# Shaping an antibody against an ABM domain-containing protein

The target, an ABM domain-containing protein from Pyrinomonadaceae: MTNNKNIVLIARLKVKKDSVERAKQAALAIVEDSRAEKGCLNYDFHQAIDDESVFIWHETWENEAAIEAHGKSKHFDAFSRQIKDLIDEPLQITLTKMVSEKARINRV

The starting antibody Fv, numbered sequentially along each chain: VH: QVQLQESGPGLVKPSETLSLTCAVSGYSISDGRPWGWIRQPPGKGLEWIGSIYELIRTVYNPSLKSRVTISVDTSKNQFSLKLSSVTAADTAVYYCAGGDRDDDSIDNWGQGTLVTVSS VL: QSVLTQPPSVSAAPGQKVTISCSGSSSNLDYLSFSWYQQLPGTAPKRLIYDNNKRSSGIPDRFSGSKSGTSATLGITGLQTGDEADYYCGTSSFLHGDVFGGGTKLEIK

Here is the predicted structure of the unmutated complex.
């Protein structure tokens, strides 16, 4: 059996209530560049339903080296510069391994 | 020239909160460098406490993270350390530090301030 | 969880050379850069080497660094009495933060 060694990264950011739209647009602006990075297998950006000031990323990376390179990328630096005055709490990152079976995209 | 200067009380009682501030001069704290704290117990080695990256992500040493808060005041060009519930084991020289944008290694160190935890 | 292991001490005569090793077992060390710091007695540390083998500004070329896998080496040639200090290796990570080795005391005899 092939062992899945990919890393699933869950990130959470809470922004100031008057900054929601600006933060959303800053995060959207780097989605395609992030998806294009070597070692990025998935990069999805979400907004919490019950608190619009909370954003969540669900990302899949081949290894930690790819995540470290992402953190030094020009588009991540540009994002960070746009949001540093908009955040209410520091960005939280959790690295995980998927312990369930792979997702079934076309569920009935 | 980037200069870092620690300030805060040199004596803290057990169970209280150690609180230090680092003043940064010659450089804007907002310019993408990591900023952090390292300590060194007398006669012992260096121990990283925590750092803030890009002003948006804070990472702490796992052995300390339940007791540590690092915060930034961009209007004063300062960052700070709070370490709660101190014991004698927290007696050390505390350094503030600025990292290199290239590899995040520490290219600027404060001169250090001794904090003694004693009753 | 990362641990960087250094010898506790090394010694040599003026004019000689030494190397100081730094080794770790964590797999993320394969892609992390090593740095080296000198701490003269009673002073704050100073960075000598970053990004495995680059010298900080003002550091003479008799200081050199290298990396092999999860291990790093600091080389010092033409030893001078002013080189007597503690030397620390370190790694820095956006994900996990910084790790320092235990330090190596260099004695000049």
């Amino acid at each position: 059996m092939t062992n899945n060694k990919n890393i699933v990264l869950i990130a959470r950011l809470k922004v100031k209530k008057d900054s929601v739209e600006r933060a959303k647009q800053a995060a959207l602006a780097i989605v395609e560049d992030s998806r294009a990075e070597k070692g990025c297998l998935n990069y999805d950006f979400h907004q919490a339903i019950d608190d619009e000031s909370v954003f969540i990323w669900h990302e899949t990376w081949e290894n930690e080296a790819a995540i470290e390179a992402h953190g030094k990328s020009k588009h991540f630096d540009a994002f960070s510069r746009q949001i540093k005055d908009l955040i209410d709490e520091p960005l939280q990152i959790t690295l995980t391994k998927m312990v369930s079976e792979k997702a079934r995209i076309n569920r009935v | 020239q980037v200069q870092l200067q620690e300030s805060g009380p040199g004596l803290v009682k057990p169970s209280e909160t150690l609180s230090l501030t680092c003043a940064v001069s010659g450089y804007s704290i907002s310019d993408g460098r990591p900023w952090g704290w390292i300590r060194q117990p007398p006669g012992k080695g260096l121990e990283w406490i925590g750092s803030i990256y890009e002003l948006i992500r804070t990472v702490y040493n796992p052995s300390l993270k339940s007791r540590v808060t690092i915060s930034v005041d961009t209007s004063k060009n300062q960052f700070s350390l709070k370490l709660s519930s101190v014991t004698a084991a927290d007696t050390a020289v505390y350094y503030c530090a600025g990292g290199d944008r290239d590899d995040d290694s520490i290219d600027n160190w404060g001169q250090g301030t001794l904090v003694t935890v004693s009753s | 969880q990362s641990v960087l292991t250094q010898p506790p001490s090394v010694s040599a005569a003026p004019g000689q050379k030494v190397t100081i090793s730094c080794s770790g077992s964590s797999s993320n060390l394969d892609y992390l850069s090593f740095s080296w710091y000198q701490q003269l007695p009673g002073t704050a540390p100073k960075r000598l080497i970053y990004d495995n083998n680059k010298r900080s500004s003002g550091i003479p070329d008799r200081f050199s660094g290298s990396k092999s896998g999860t291990s790093a080496t600091l080389g010092i040639t033409g030893l001078q009495t002013g080189d007597e200090a503690d030397y620390y290796c370190g790694t820095s990570s956006f994900l996990h933060g910084d790790v320092f080795g235990g330090g190596t005391k260099l004695e000049i005899k």

All structures and outcomes here are computed predictions, not laboratory measurements.

## The heavy-chain loops

What do heavy-chain S30H in CDR-H1 and D102R in CDR-H3 do together?

Result: Predicted binding is about the same, so the starting design remains the running best. Where Ser30 rests against target Lys84, His30 hydrogen-bonds to both Lys84 and Asp85. Position 102 only grazes target Lys72 with either charge. Extra hydrogen bonds need not help, perhaps because they replace bonds to water.

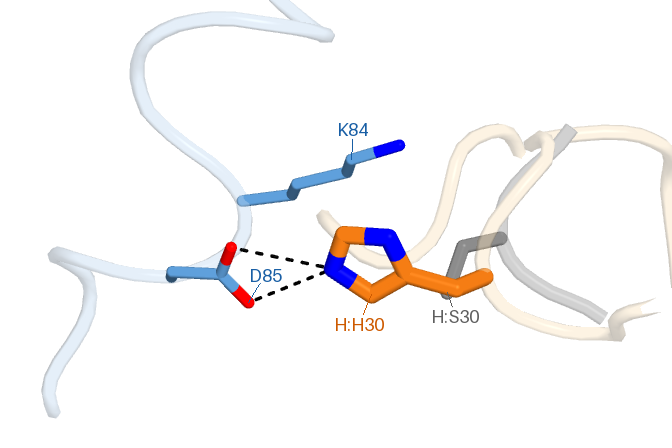
Heavy-chain S30H near target Lys84 and Asp85, with the old side chain gray, the new one orange and the target blue. Only one of the repeated predictions is pictured each time, with dashes for its possible hydrogen bonds; the text goes by what most predictions agree on, which may be fewer bonds.

Does an aromatic ring in CDR-H2, heavy-chain R57W, make a difference?

Result: Modelled binding hardly moves, and the substitution is dropped. Trp57 keeps arginine's contact with target Ile93 and adds Leu91, but light-chain Phe94 loses Ile93, which may offset the gain.

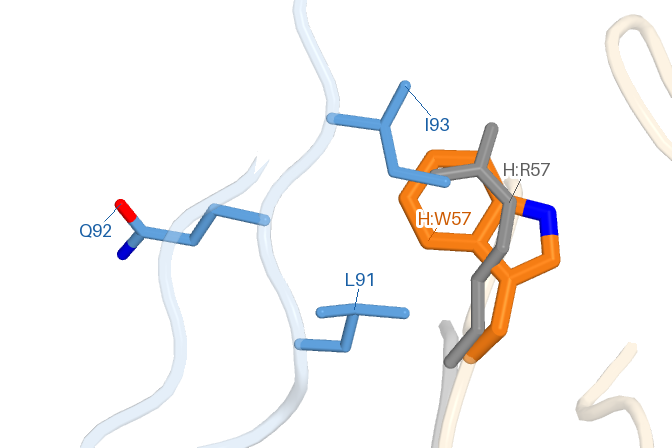
Heavy-chain R57W beside target Leu91, Gln92 and Ile93.

What follows when heavy-chain D102S removes a negative charge?

Result: The mutant is predicted to bind much like the running best, which stays. Serine, like aspartate, only brushes target Lys72.

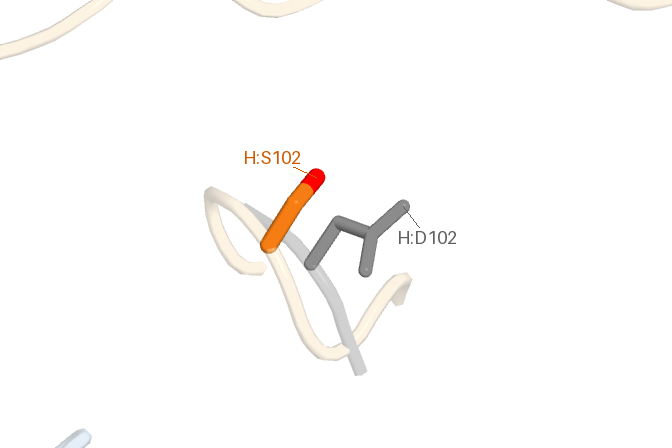
Heavy-chain D102S, with no target residue close enough to draw.

## Along the target's helices

How do heavy-chain E54N in CDR-H2 and light-chain N28R in CDR-L1 fare?

Result: This mutant is predicted to bind more tightly and becomes the running best, carrying both substitutions forward. Heavy-chain Glu54 sits near the like charge of target Asp77, whereas neutral Asn54 keeps the contact with target Ser80 and adds Phe76. Light-chain Asn28 scarcely reaches target Glu64, but Arg28 forms a salt bridge with it. Both changes plausibly suit these acidic sites, though neither can be credited alone.

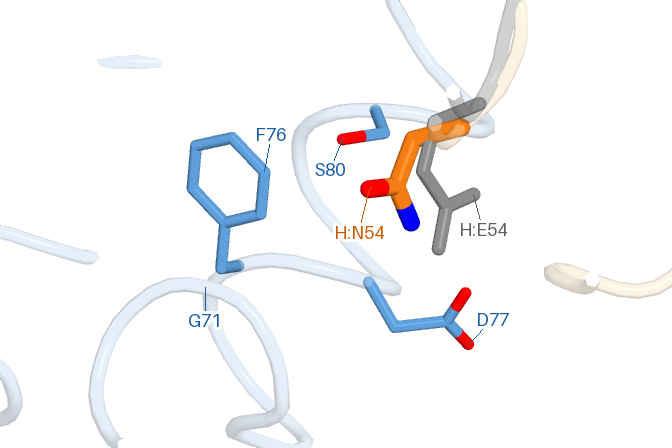
Heavy-chain E54N among target Gly71, Phe76, Asp77 and Ser80.

Does exchanging one base for another in CDR-H3, heavy-chain R101K, matter?

Result: Predicted affinity holds level, and Arg101 stays. Lysine avoids arginine's closeness to the positive target Arg81 and just skims Lys72, suggesting that this repulsion costs little.

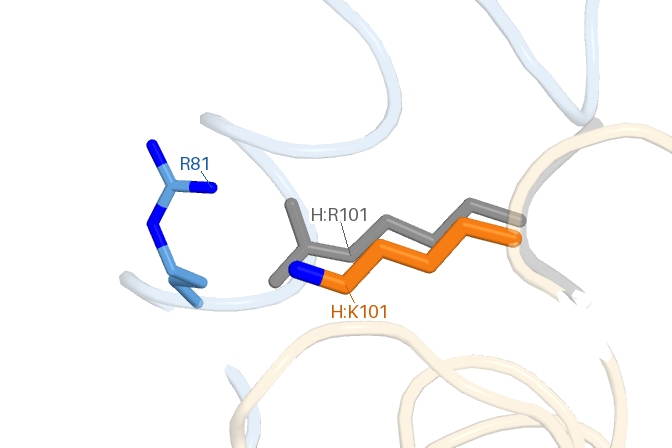
Heavy-chain R101K near target Arg81.

What about light-chain Y31P in CDR-L1 with L95I in CDR-L3?

Result: The pair is predicted to bind more weakly and is discarded. Pro31 touches target Ala65, as tyrosine does. Light-chain Ile95 still meets target Ile67, Glu68 and Leu95, but loses leucine's contact with Glu64 and its backbone hydrogen bond to Glu68. Heavy-chain Asp31 also loses its bond to target Arg81. Isoleucine's branching near the backbone may fit poorly, or proline may constrain its loop.

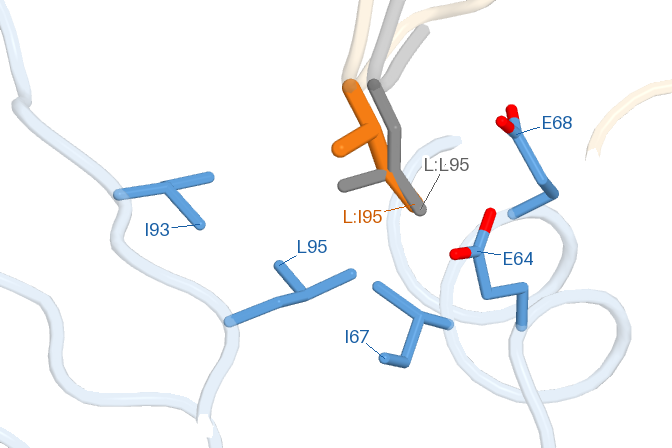
Light-chain L95I among target Glu64, Ile67, Glu68, Ile93 and Leu95.

## CDR-H2 and the surrounding loops

How does CDR-H2 respond to heavy-chain N54T plus R57K?

Result: It gives a mutant predicted to bind more weakly, so neither is kept. Thr54 hydrogen-bonds to target Ser80 but gives up asparagine's contact with Phe76, while Lys57 meets target Ile93 as arginine does. Losing Phe76 is a possible cause, although the substitutions are not separated.

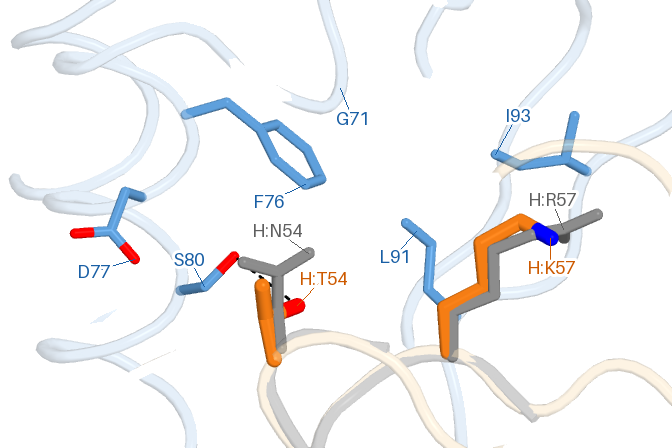
Heavy-chain N54T and R57K with target Phe76, Ser80, Leu91 and Ile93.

What comes of heavy-chain D31Y in CDR-H1 and T58V in CDR-H2?

Result: Computed binding is essentially unchanged, and the running best stands. Tyr31 loses the backbone hydrogen bond to target Arg81 and only grazes Asp77. Val58 settles against target Pro90, which threonine hardly reaches. The effects may cancel, or both may be small.

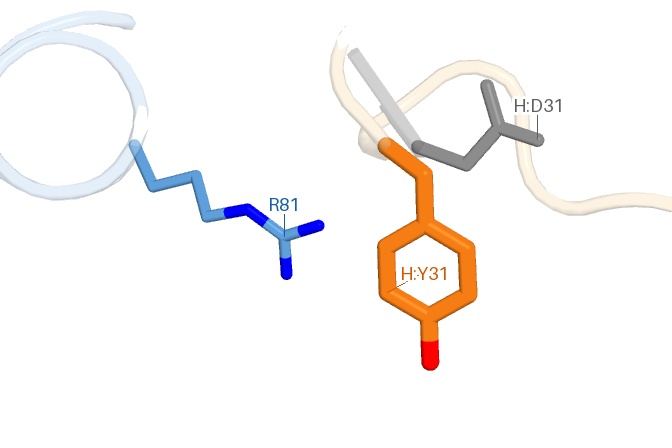
Heavy-chain D31Y near target Arg81.

What if phenylalanine enters both chains, as heavy-chain R57F and light-chain H96F in CDR-L3?

Result: The prediction is a tie, and both are left behind. Phe57 adds target Leu91 to the Ile93 contact. Phe96 still lies against target Glu64 and reaches target Leu95, but cannot make histidine's hydrogen bond to Glu64. New nonpolar contact may simply balance that loss.

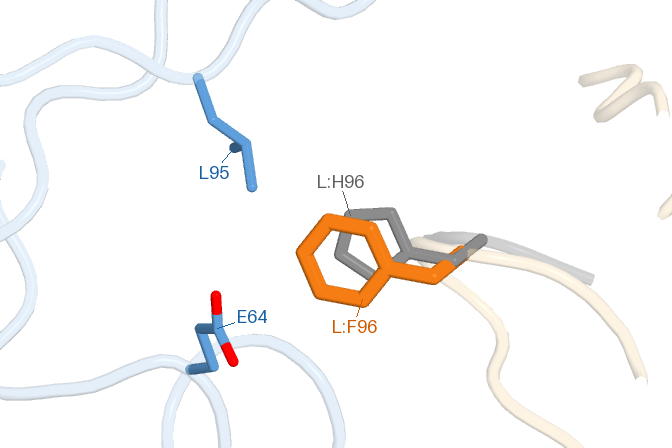
Light-chain H96F beside target Glu64 and Leu95.

Does a longer acid in CDR-L1, light-chain D30E, change anything?

Result: Expected binding stays about the same, and Asp30 is retained. Neither side chain makes lasting contact with the target.

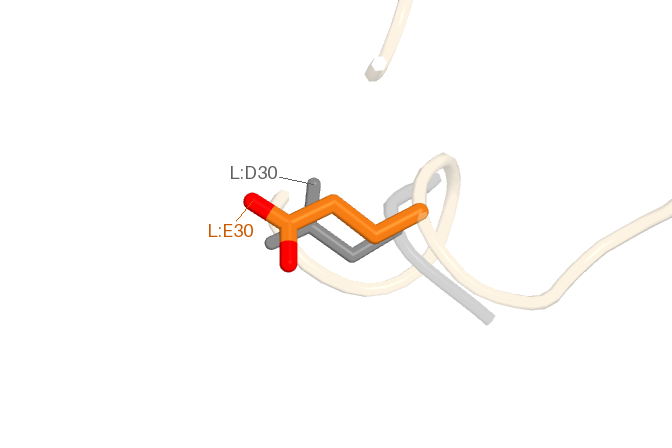
Light-chain D30E, with no target residue within drawing distance.

How do adjacent aromatics, heavy-chain N54W and L55Y, affect CDR-H2?

Result: The antibody is predicted to bind more weakly, and the pair is dropped. Trp54 keeps target Phe76 but loses Ser80, which Tyr55 now touches along with leucine's partner, Lys84. Meanwhile heavy-chain Ile56 loses target Ser80 and Lys84, and light-chain Phe94 loses Phe76 while gaining packing against Glu68. The bulky rings seem to displace their neighbours.

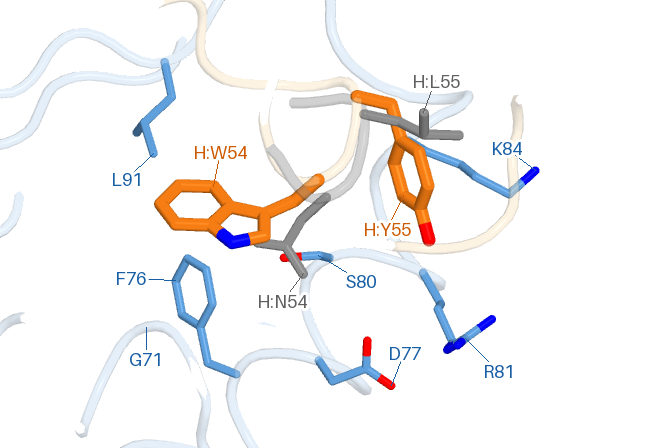
Heavy-chain N54W and L55Y among target Phe76, Ser80, Lys84 and Leu91.

What does heavy-chain D31T do alone?

Result: It leaves predicted binding about where it is and is not adopted. Thr31 has no stable target contact, so Asp31's backbone hydrogen bond to target Arg81 appears dispensable.

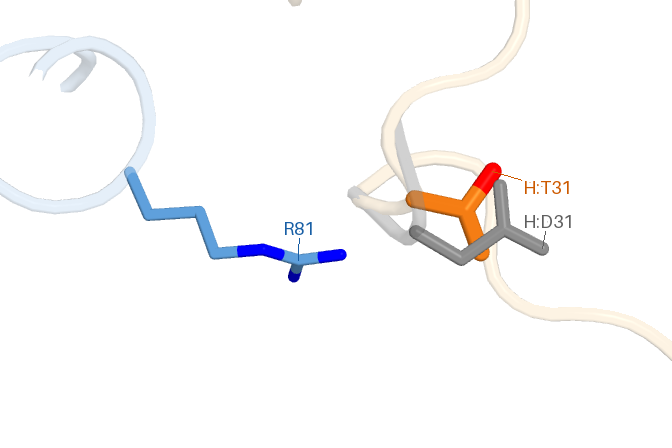
Heavy-chain D31T near target Arg81.

Where do heavy-chain N54Y and light-chain R28I lead?

Result: This mutant is predicted to bind far more weakly and is set aside. Tyr54 loses asparagine's contacts with target Phe76 and Ser80, and uncharged Ile28 cannot form the salt bridge to target Glu64. CDR-H2 also shifts: heavy-chain Ile56 leaves target Ile83 and Lys84, while heavy-chain Leu55 picks up Ile87 and Leu91. A new salt bridge from heavy-chain Asp31 to target Arg81 does not make up the difference. Bulk at 54 and lost charge at 28 may both contribute.

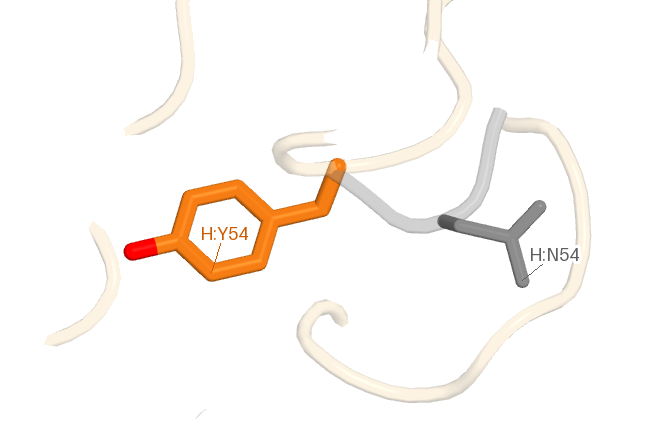
Heavy-chain N54Y, with the old binder laid onto the new pose and no target residue close enough to draw.

## CDR-H3

What is the effect of heavy-chain R101D with D102W?

Result: Modelled affinity is similar, so the running best is unchanged. Asp101 removes the like-charge pairing with target Arg81 and makes a backbone hydrogen bond to Lys72. Trp102, like aspartate, merely brushes that lysine. These positions appear tolerant of very different chemistry.

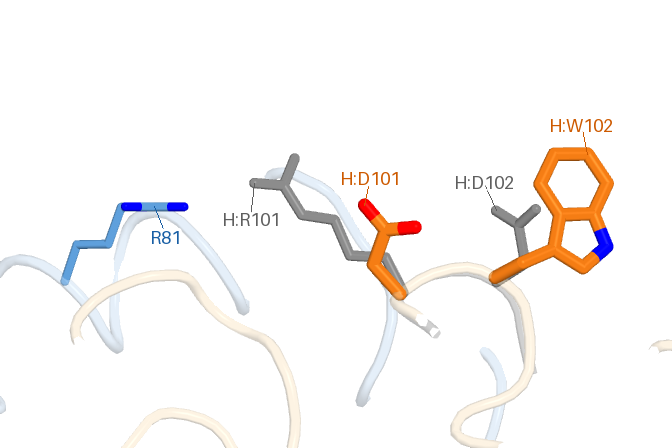
Heavy-chain R101D and D102W near target Arg81.

## Around the target's Ile87 to Ile93 stretch

What happens with heavy-chain I56T in CDR-H2 and light-chain L32G in CDR-L1?

Result: The combination is predicted to bind far more weakly, and neither substitution survives. Thr56 loses isoleucine's contact with target Ser80 but keeps Ile83, Lys84, Ile87 and the backbone bond to Leu91. Gly32 gives up a faint touch on target Glu68, and heavy-chain Asp31 loses its bond to Arg81. These modest changes do not explain so large a drop. A polar group among nonpolar neighbours, or glycine's flexibility, could be involved.

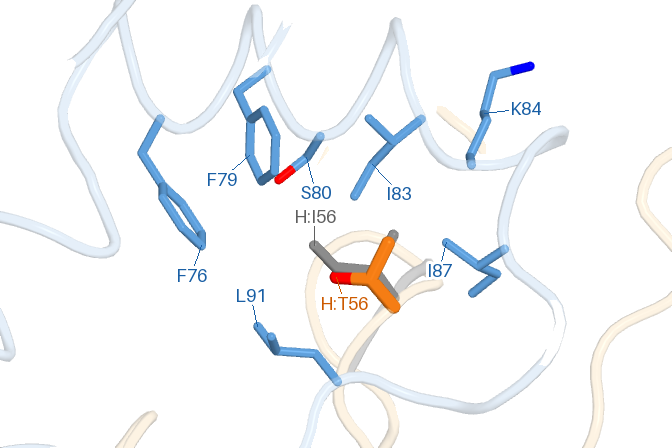
Heavy-chain I56T among target Ser80, Ile83, Lys84, Ile87 and Leu91.

How does tyrosine compare with arginine in heavy-chain R57Y?

Result: The two are predicted to bind about equally, and Arg57 stays. Like tryptophan and phenylalanine, tyrosine reaches target Leu91 as well as Ile93 without evident benefit.

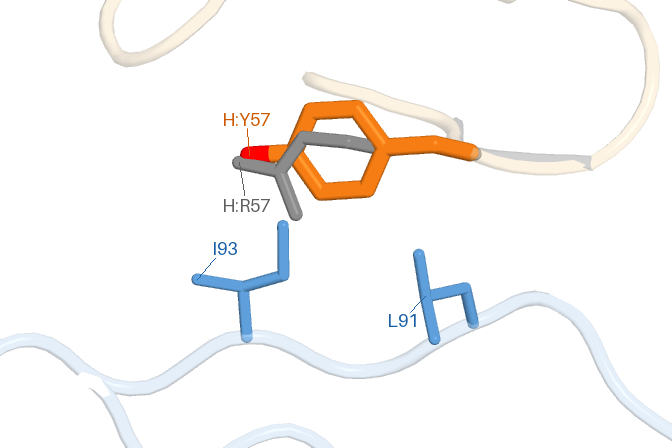
Heavy-chain R57Y beside target Leu91 and Ile93.

What does a polar amide do in heavy-chain I56Q?

Result: Predicted binding is little altered, and Ile56 is kept. Gln56 touches target Ile87 and Pro90, giving up isoleucine's other contacts. Heavy-chain Leu55 leaves target Lys84 and takes over Ser80, Ile83 and the backbone bond to Leu91. This rearrangement may compensate, even though heavy-chain Asn54 and light-chain Phe94 both lose target Phe76. Losing Phe76 is therefore not always costly.

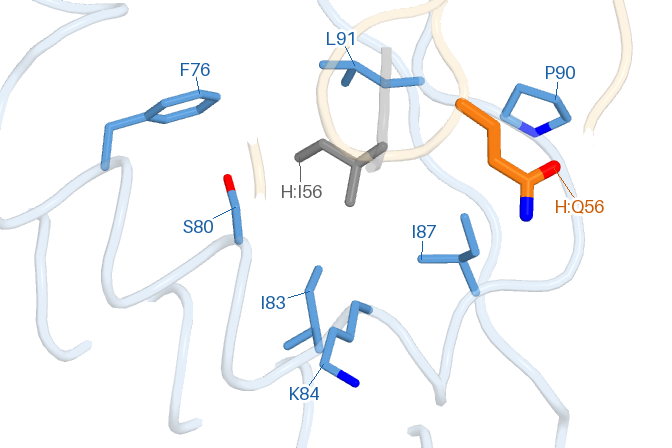
Heavy-chain I56Q among target Ser80, Ile83, Ile87, Pro90 and Leu91.

What does heavy-chain T58I do in CDR-H2?

Result: The mutant is predicted to bind more tightly and becomes the running best. Threonine hardly reaches target Pro90, whereas isoleucine rests against its nonpolar ring. Valine makes that contact too, without a gain, so isoleucine's extra reach may matter, or the accompanying D31Y may mask a benefit from valine.

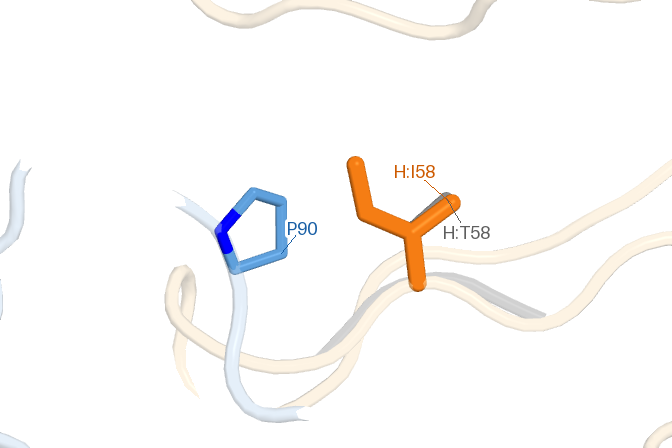
Heavy-chain T58I beside target Pro90.

## The whole interface

The best design overall carries heavy-chain E54N and T58I with light-chain N28R, and is predicted to bind far more tightly than the start.

Its sequence: VH: QVQLQESGPGLVKPSETLSLTCAVSGYSISDGRPWGWIRQPPGKGLEWIGSIYNLIRIVYNPSLKSRVTISVDTSKNQFSLKLSSVTAADTAVYYCAGGDRDDDSIDNWGQGTLVTVSS VL: QSVLTQPPSVSAAPGQKVTISCSGSSSRLDYLSFSWYQQLPGTAPKRLIYDNNKRSSGIPDRFSGSKSGTSATLGITGLQTGDEADYYCGTSSFLHGDVFGGGTKLEIK

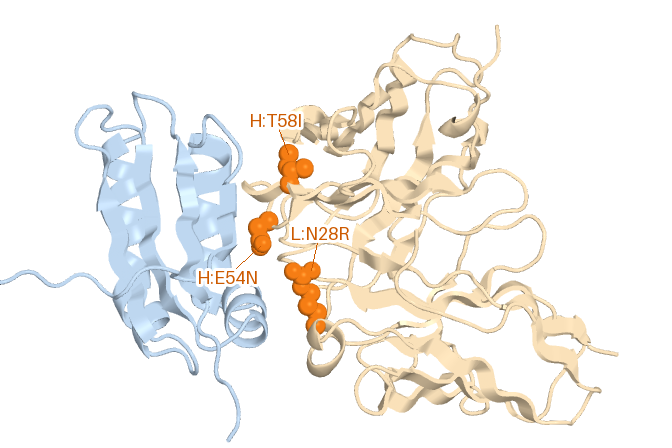
The final complex, with the target pale blue, the binder pale orange and side chains that differ from the start as orange spheres.

In heavy-chain CDR-H2, the predictions favor a compact, neutral asparagine at 54, beside target Phe76 and Ser80. They also favor aliphatic side chains nearby: Leu55 on target Lys84, Ile56 against target Ile83 and Ile87, and Ile58 on target Pro90. Glutamine is tolerated at 56, with Leu55 taking over the backbone bond to target Leu91.

In the light chain, they favor partners for the target's acids: a positive Arg28 and hydrogen-bonding His96 for Glu64, and Ser93 for Glu68. Light-chain Phe94 and Leu95 supply nonpolar packing and backbone bonds to target Glu68. Ser93 and Phe94 are untested, as is heavy-chain Asp104, which pairs with target Lys72.

Heavy-chain positions 30, 31, 57, 101 and 102 and light-chain 30 offer no predicted gain with the residues tried. The predictions disfavor threonine or large aromatics at heavy-chain 54, loss of light-chain Arg28, light-chain Y31P with L95I, and heavy-chain I56T with light-chain L32G. Each warning comes from paired substitutions, so the blame on any single one remains uncertain.